Side-chain changes in a minibinder modelled against barstar

The target was barstar (barnase inhibitor) from Micromonosporaceae.

Target sequence: MALFRRSRSRFPADMPRWLETFGRYTFDLHSGIDDGEMWSRIATFHEMARSDRDGFLTDLRAVVADDRGGFATFGAARVVWELFGGDALHLPAALPIIDAGIAFKRARGLPTGALTGYEMQRLRQTD

Starting minibinder sequence: MTKEEKEQQKIALEMDKVFGEAMRSLTELPKPVAKLKRKHDSGKKFTPEDVKLFRKFKKEFYEKKAQ

The predicted pose of the binder on its target:
């Protein structure tokens, strides 16, 4: 039965808003979601990436390009870390998302442990 | 950076890696561990109790993964 998949399949159409919410959630800002909703969003992202990785990454890059360094950009980079971790550093399609997320973190100066793995690994990769 | 700040950064890096692996394996976090992940994400300092909880979770997580 695919009842939840059908009711949750609107995610691509509303992806920029969900990514912005996820990005704000990272900084303990009022995002309108709790830990249960966070888990549900992570599971949804996994489903999207599993079914069409290249399309999913293309959608993320489009959001990042339109967001111009906002919270949706950081949310997208966080999603890439949560789904792919270090493997994404070997996916050219993911690198613009990763770099934009790191740039957001440095530019905003907001305290976060998120994306520490990318900061360290990306620095070594560009040595 | 102070000795204390270096230690907090090391713990934050380890948490980022372990929690990332848990999310990638769709491992649901127990409530206290989920709160700890929120603390990590929001950049707060960790108490000795936080580190103890994290290390217990890390041990259990990798023990299950090895099975």

No measurements were used here, and every structure and every effect on binding is a computed prediction.

Changing binder lysine 44 to serine left predicted binding about the same. This loop residue only grazed the target's Asp28, and serine made similarly faint contact with Leu29. Nearby, the binder's Arg38 gained a salt bridge to target Asp35 and lost a hydrogen bond to the backbone of Tyr25. Position 44 appeared to contribute little, and the starting design remained the parent sequence, the best design so far on which the next candidate was built.

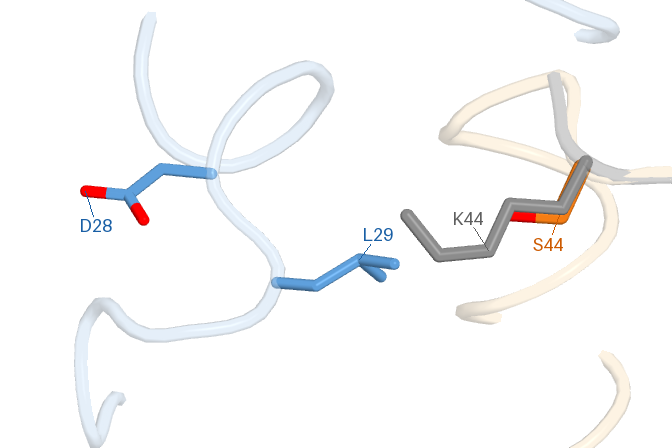
Lysine 44 to serine near target Asp28 and Leu29, with the old side chain gray, the new one orange and target residues blue. Only one of the repeated predictions is pictured each time, with dashes for its possible hydrogen bonds; some don't hold up in repeat predictions, and the text doesn't count them.

Given a change of aspartate 16 to asparagine, the binder was expected to bind worse. Asp16, in helix 1, hydrogen-bonded to the backbone of target Thr116 and Gly117, and through its own backbone to Trp81. Asparagine still touched Trp81 but kept only the bond to Gly117, and the binder's Arg24 lost contact with target Glu82. A charged carboxylate accepts hydrogen bonds from backbone NH groups more strongly than a neutral amide does, which may explain the difference. Aspartate was retained.

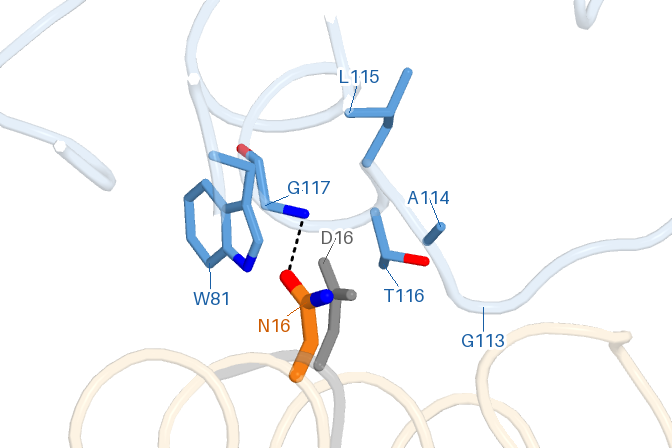
Aspartate 16 to asparagine, with target Trp81, Thr116 and Gly117.

The arginine 24 to asparagine candidate had a far looser predicted grip than the parent sequence. From helix 1, Arg24 lay along the target's Glu82, Leu83, Phe84 and Gly85 and hydrogen-bonded to the backbone of Trp81. Asparagine was probably too short to cover that stretch, although the candidate could not be placed reliably on the target. It was dropped.

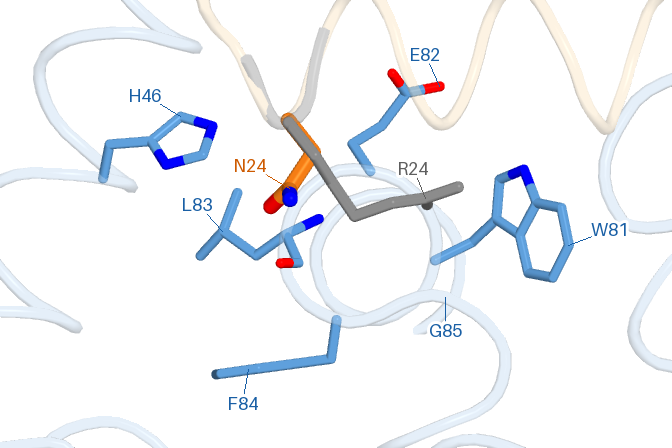
Arginine 24 to asparagine, laid onto the parent pose beside target His46 and Trp81 through Gly85.

Swapping histidine 40 to glutamine produced a far stronger predicted binder. His40, in helix 2, had rested against target Gly113 and hydrogen-bonded to its backbone, whereas glutamine only brushed Lys105 and Thr116. The binder also shifted on the target. Its Gln9 gained a hydrogen bond to target Arg124, its Leu13 moved from Thr116 onto Gly117 and Tyr118, and its Asp16 left Trp81. The benefit seemed to come from this new seating of helix 1 more than from any contact made by glutamine itself. This candidate became the parent sequence.

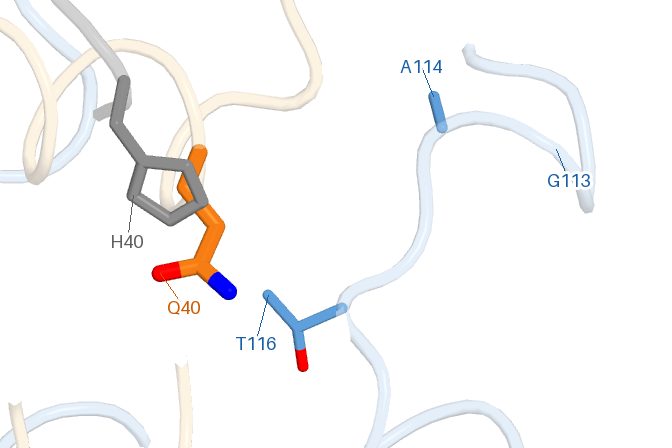
Histidine 40 to glutamine, with target Gly113, Ala114 and Thr116.

With lysine 64 changed to arginine, the binder was predicted to bind about as before. Neither side chain at this helix 3 position made lasting contact with the target. Elsewhere, the binder's Lys35 and Arg38 gave up some contact with target Asp28, while Arg38 and Lys39 picked up Leu29, with no evident net benefit. The change was not kept.

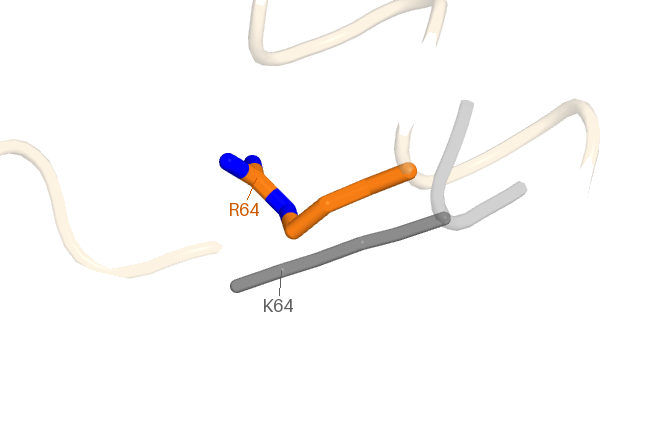
Lysine 64 to arginine, with no target residue near enough to be drawn.

A candidate combining leucine 26 to alanine, arginine 38 to valine and serine 42 to phenylalanine had a much looser modelled hold and was discarded. In the parent sequence, loop residue Leu26 touched target Ala43. In helix 2, Ser42 lay against target Phe27, and Arg38 hydrogen-bonded to Tyr25 and formed salt bridges with Asp28 and Asp35. Valine could not supply those polar interactions, but with simultaneous changes and no dependable bound structure, the loss could not be assigned to one position.

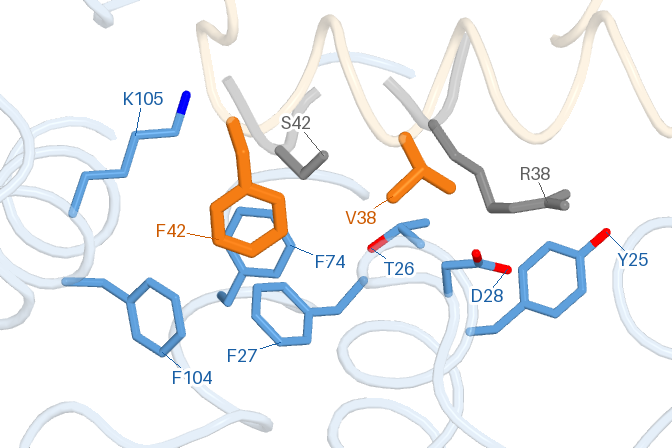
Arginine 38 to valine and serine 42 to phenylalanine, with target Tyr25, Phe27 and Asp28.

Changing alanine 34 to serine gave an about equally good binder in the prediction. Alanine, in helix 2, was at the edge of contact with target Tyr25 and Asp35, and the serine hydroxyl hydrogen-bonded to both. Such bonds may only repay the cost of taking polar groups out of water. The parent sequence stayed as it was.

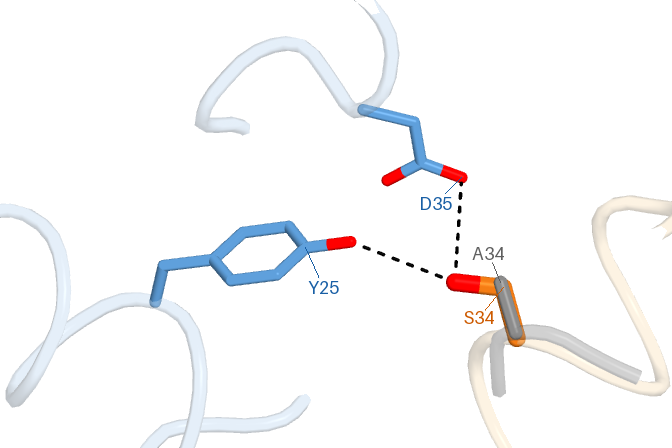
Alanine 34 to serine, with target Tyr25 and Asp35.

When given methionine 23 to serine, glutamine 40 to aspartate and serine 42 to tyrosine, the binder was expected to bind far worse. Met23, in helix 1, had sat against a hydrophobic patch formed by target Met38, Trp39 and Ile42, which a small polar serine would cover poorly. The other changes added a charge at the lightly engaged position 40 and bulk beside target Phe27. No trustworthy pose emerged to help separate these effects, and none of the changes was kept.

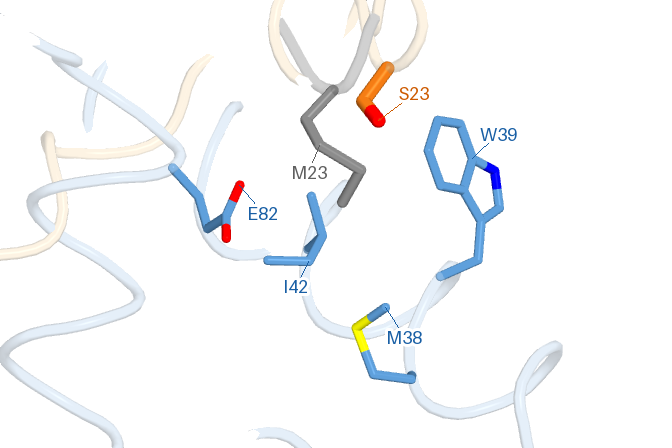
Methionine 23 to serine, laid onto the parent pose beside target Met38, Trp39 and Ile42.

The predicted grip of the arginine 38 to lysine candidate was far looser than before. Lysine preserved the positive charge, yet the binder no longer had a well-defined position on the target. Arginine's broad, flat guanidinium group can donate hydrogen bonds in several directions, which probably let it engage target Tyr25, Asp28 and Asp35 together. Charge alone appeared insufficient, and arginine was retained.

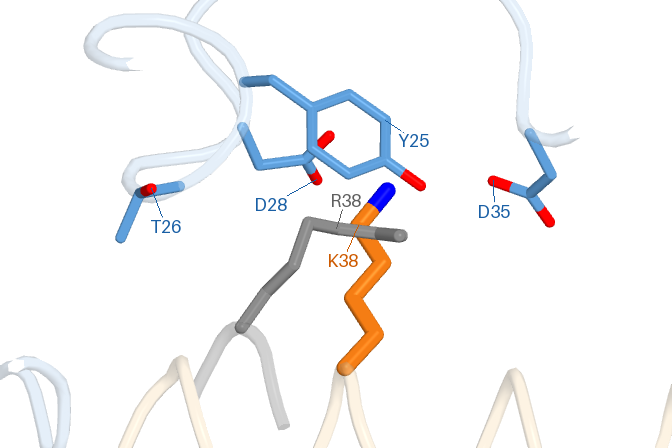
Arginine 38 to lysine, with target Tyr25, Asp28 and Asp35.

Swapping glutamate 28 to lysine left computed binding essentially unchanged. Both versions of this loop residue leaned on target Trp39. The tolerance of a charge reversal suggested that the contact relied on the aliphatic stem that the side chains share. The change was not carried forward.

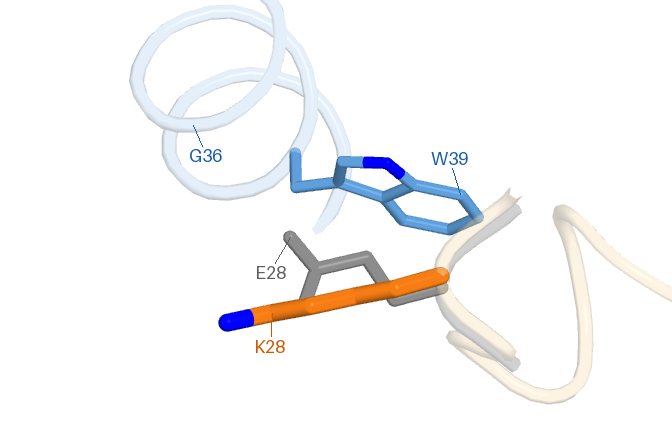
Glutamate 28 to lysine, with target Gly36 and Trp39.

Given glutamine 9 to glutamate, phenylalanine 46 to valine and glutamate 63 to lysine, the binder was predicted to bind better. At position 9 in helix 1, a hydrogen bond to target Arg124 became a salt bridge, and glutamate also rested against Met120. Position 46, in a loop, and position 63, in helix 3, had no persistent target contact before or after, while the binder's Leu26 lost touch with target Ala43. The new charge pair was the likeliest source of the gain, although it was not tested alone. All three changes entered the parent sequence.

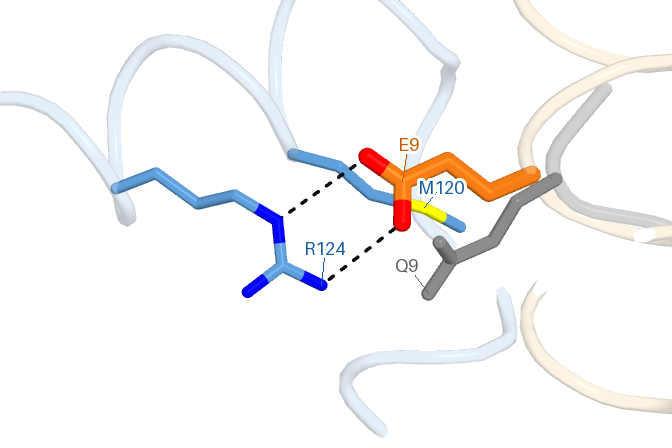
Glutamine 9 to glutamate, with target Met120 and Arg124.

The aspartate 41 to leucine candidate held the target far more loosely in the model. Asp41, in helix 2, formed a salt bridge with target Arg78 while sitting close to the like-charged Glu82. Leucine touched Thr26, Arg78 and Trp81 and kept the hydrogen bond from its own backbone to Lys105, but the salt bridge vanished, and the binder's Leu13 lost contact with target Tyr118. Added nonpolar contact and relief from Glu82 apparently could not replace the charge pair, so aspartate stayed.

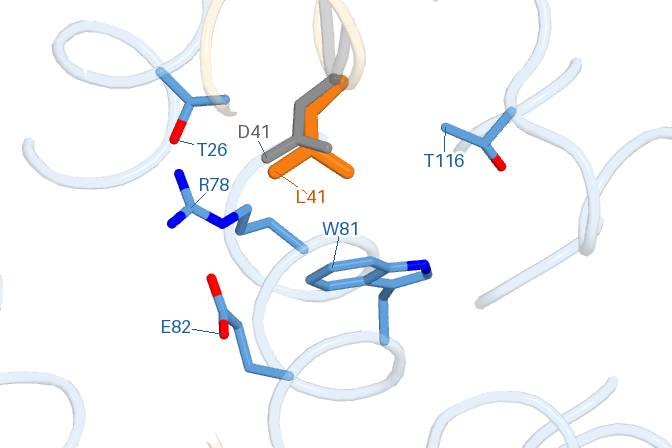
Aspartate 41 to leucine, with target Thr26, Arg78, Trp81 and Glu82.

Changing methionine 1 to aspartate, glutamate 9 to isoleucine and aspartate 16 to lysine made a far weaker predicted binder, with no reliable bound arrangement. Met1, at the chain's start, had only skimmed target Arg124. Isoleucine could not reproduce the salt bridge from Glu9 to that arginine, and lysine could not accept the hydrogen bonds that Asp16 now made with the backbone of target Gly117 and Tyr118. Either loss could have mattered, and the candidate was set aside.

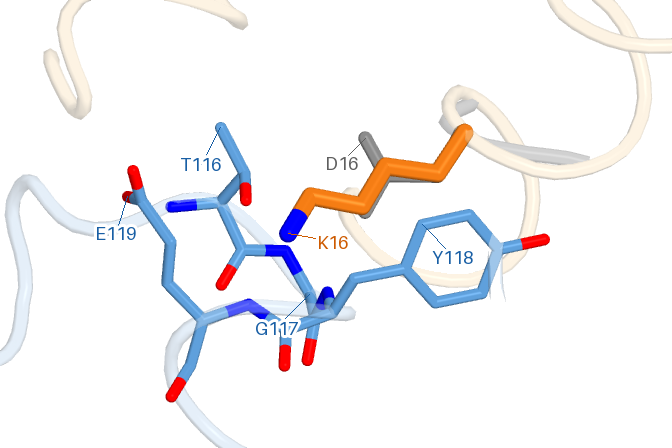
Aspartate 16 to lysine, laid onto the parent pose beside target Thr116 through Glu119.

With leucine 13 changed to glutamine, aspartate 16 to histidine and serine 42 to glutamate, the binder was expected to bind much worse. Leu13, in helix 1, had covered target Gly117, Tyr118 and Gln121, next to the backbone held by Asp16. The changes made that cover polar, removed the neighbouring carboxylate and put a charge at the position facing target Phe27. The pose was too uncertain to show which mattered most, and the parent sequence stood.

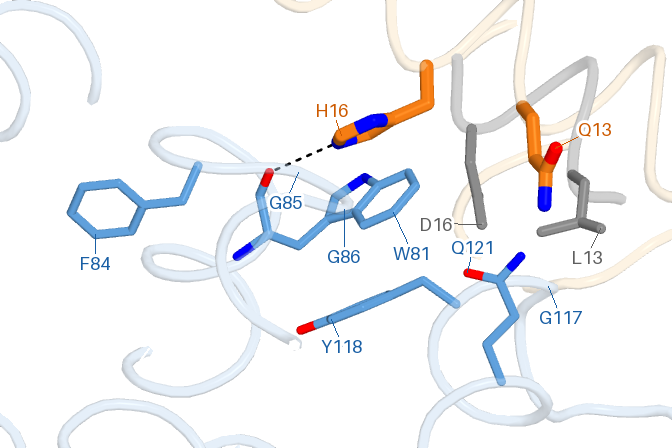
Aspartate 16 to histidine and leucine 13 to glutamine, with target Trp81, Gly117, Tyr118 and Gln121.

The candidate carrying only aspartate 16 to lysine had a far looser predicted grip and was not kept. It found no convincing placement, showing that this change was enough to disrupt the modelled interface without help from positions 1 and 9. Together with the earlier asparagine result, this suggested that the target backbone around Gly117 favored a short, negatively charged hydrogen-bond acceptor.

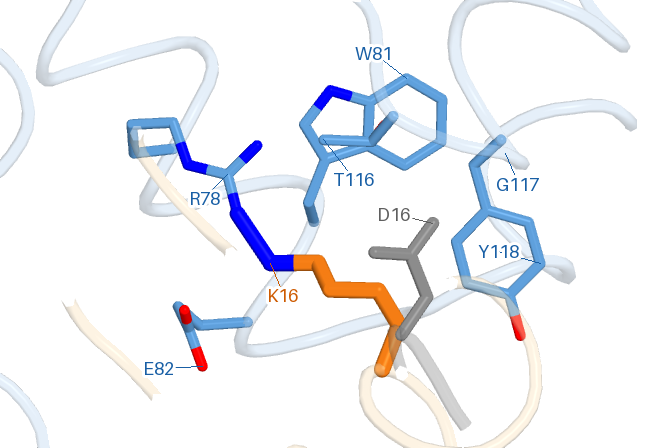
Aspartate 16 to lysine, with target Trp81, Thr116, Gly117 and Tyr118.

Swapping glutamate 9 to alanine, valine 33 to alanine and serine 42 to alanine left a much weaker binder in the prediction. Ala9 lost the salt bridge to target Arg124 and scarcely reached Met120. Position 33, in helix 2, made no sustained target contact in either form, and Ala42 still met Phe27. The contacts pointed to position 9, although effects from the other changes could not be excluded. The candidate was dropped.

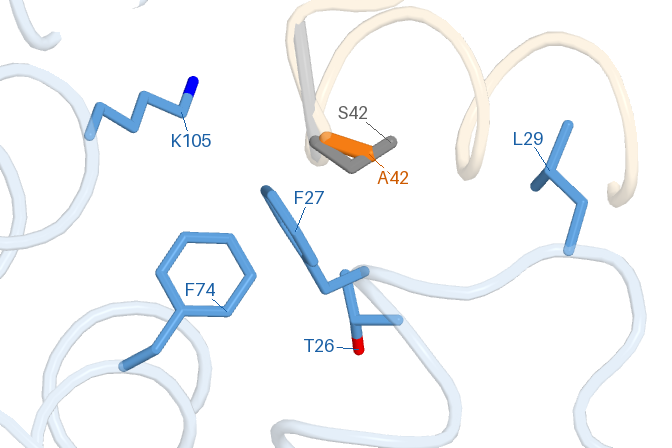
Serine 42 to alanine, with target Thr26, Phe27 and Leu29.

Given methionine 1 to glutamate, leucine 13 to histidine and aspartate 41 to tyrosine, the binder was predicted to bind far worse. Position 1 lost its faint contact with target Arg124, and His13 kept Gly117 but not Tyr118 or Gln121. The binder's Asp16 also ceased to lie against Tyr118. Tyr41 spread over target Thr26, Phe74, Arg78, Trp81 and Thr116 and hydrogen-bonded to the Arg78 backbone, but made no salt bridge. As with leucine there, broader contact did not seem to compensate, though the changes were not separated. None was adopted.

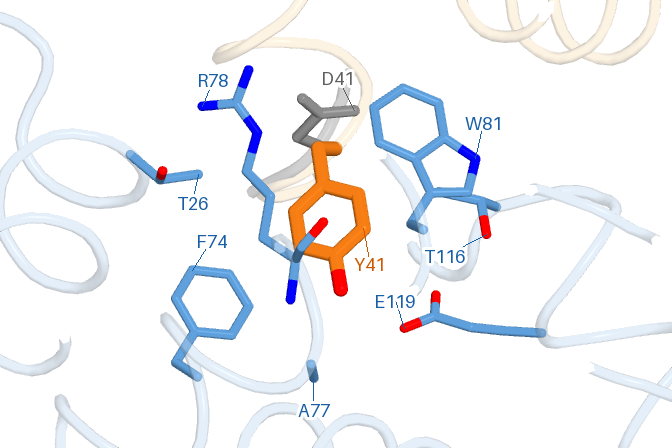
Aspartate 41 to tyrosine, with target Thr26, Phe74, Arg78, Trp81 and Thr116.

The modelled grip of the arginine 38 to alanine candidate was far looser than that of the parent sequence. Arg38 now hydrogen-bonded to the backbone of target Tyr25, Asp28 and Leu29 and lay against Tyr25 and Leu29. Alanine retained only the nonpolar contact with Leu29 and was rejected. As the lysine result had suggested, this site probably needed both the reach and the hydrogen-bonding geometry of arginine.

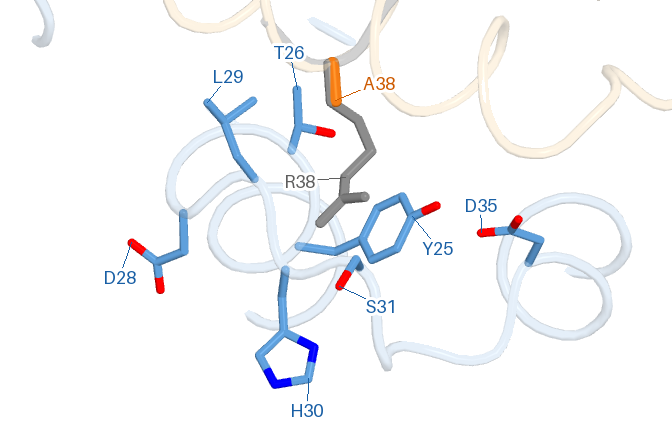
Arginine 38 to alanine, with target Tyr25, Asp28 and Leu29.

The best design carried glutamine 9 to glutamate, histidine 40 to glutamine, phenylalanine 46 to valine and glutamate 63 to lysine, and was predicted to bind far better than the starting design, with a confidently modelled interface.

Final sequence: MTKEEKEQEKIALEMDKVFGEAMRSLTELPKPVAKLKRKQDSGKKVTPEDVKLFRKFKKEFYKKKAQ

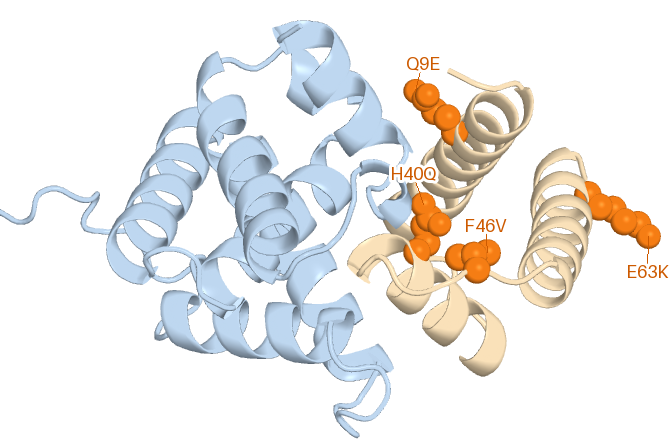
The final complex, with the target pale blue, the binder pale orange and side chains that differ from the start as orange spheres.

Overall, the predictions favored precisely matched charged side chains on the binder's first two helices. The clearest cases were aspartate at 16 for the backbone of target Gly117 and Tyr118, arginine at 38 for the backbone of Tyr25, Asp28 and Leu29, and aspartate at 41 for Arg78. Glutamine was preferred to histidine at 40, apparently because it let helix 1 reseat. Arginine at 24 mattered in the starting pose and finally lay against target His46. Evidence from combined changes also supported glutamate at 9 opposite target Arg124, and hydrophobic side chains at 13 and 23 against Tyr118 and Trp39, respectively.

The predictions disfavored neutralizing or reversing the charge at binder position 16, trading the salt bridge at 41 for a larger uncharged side chain, shortening 24 to asparagine, and replacing arginine at 38, even with lysine. The changes tried at 28, 34, 44 and 64 made little difference to computed binding.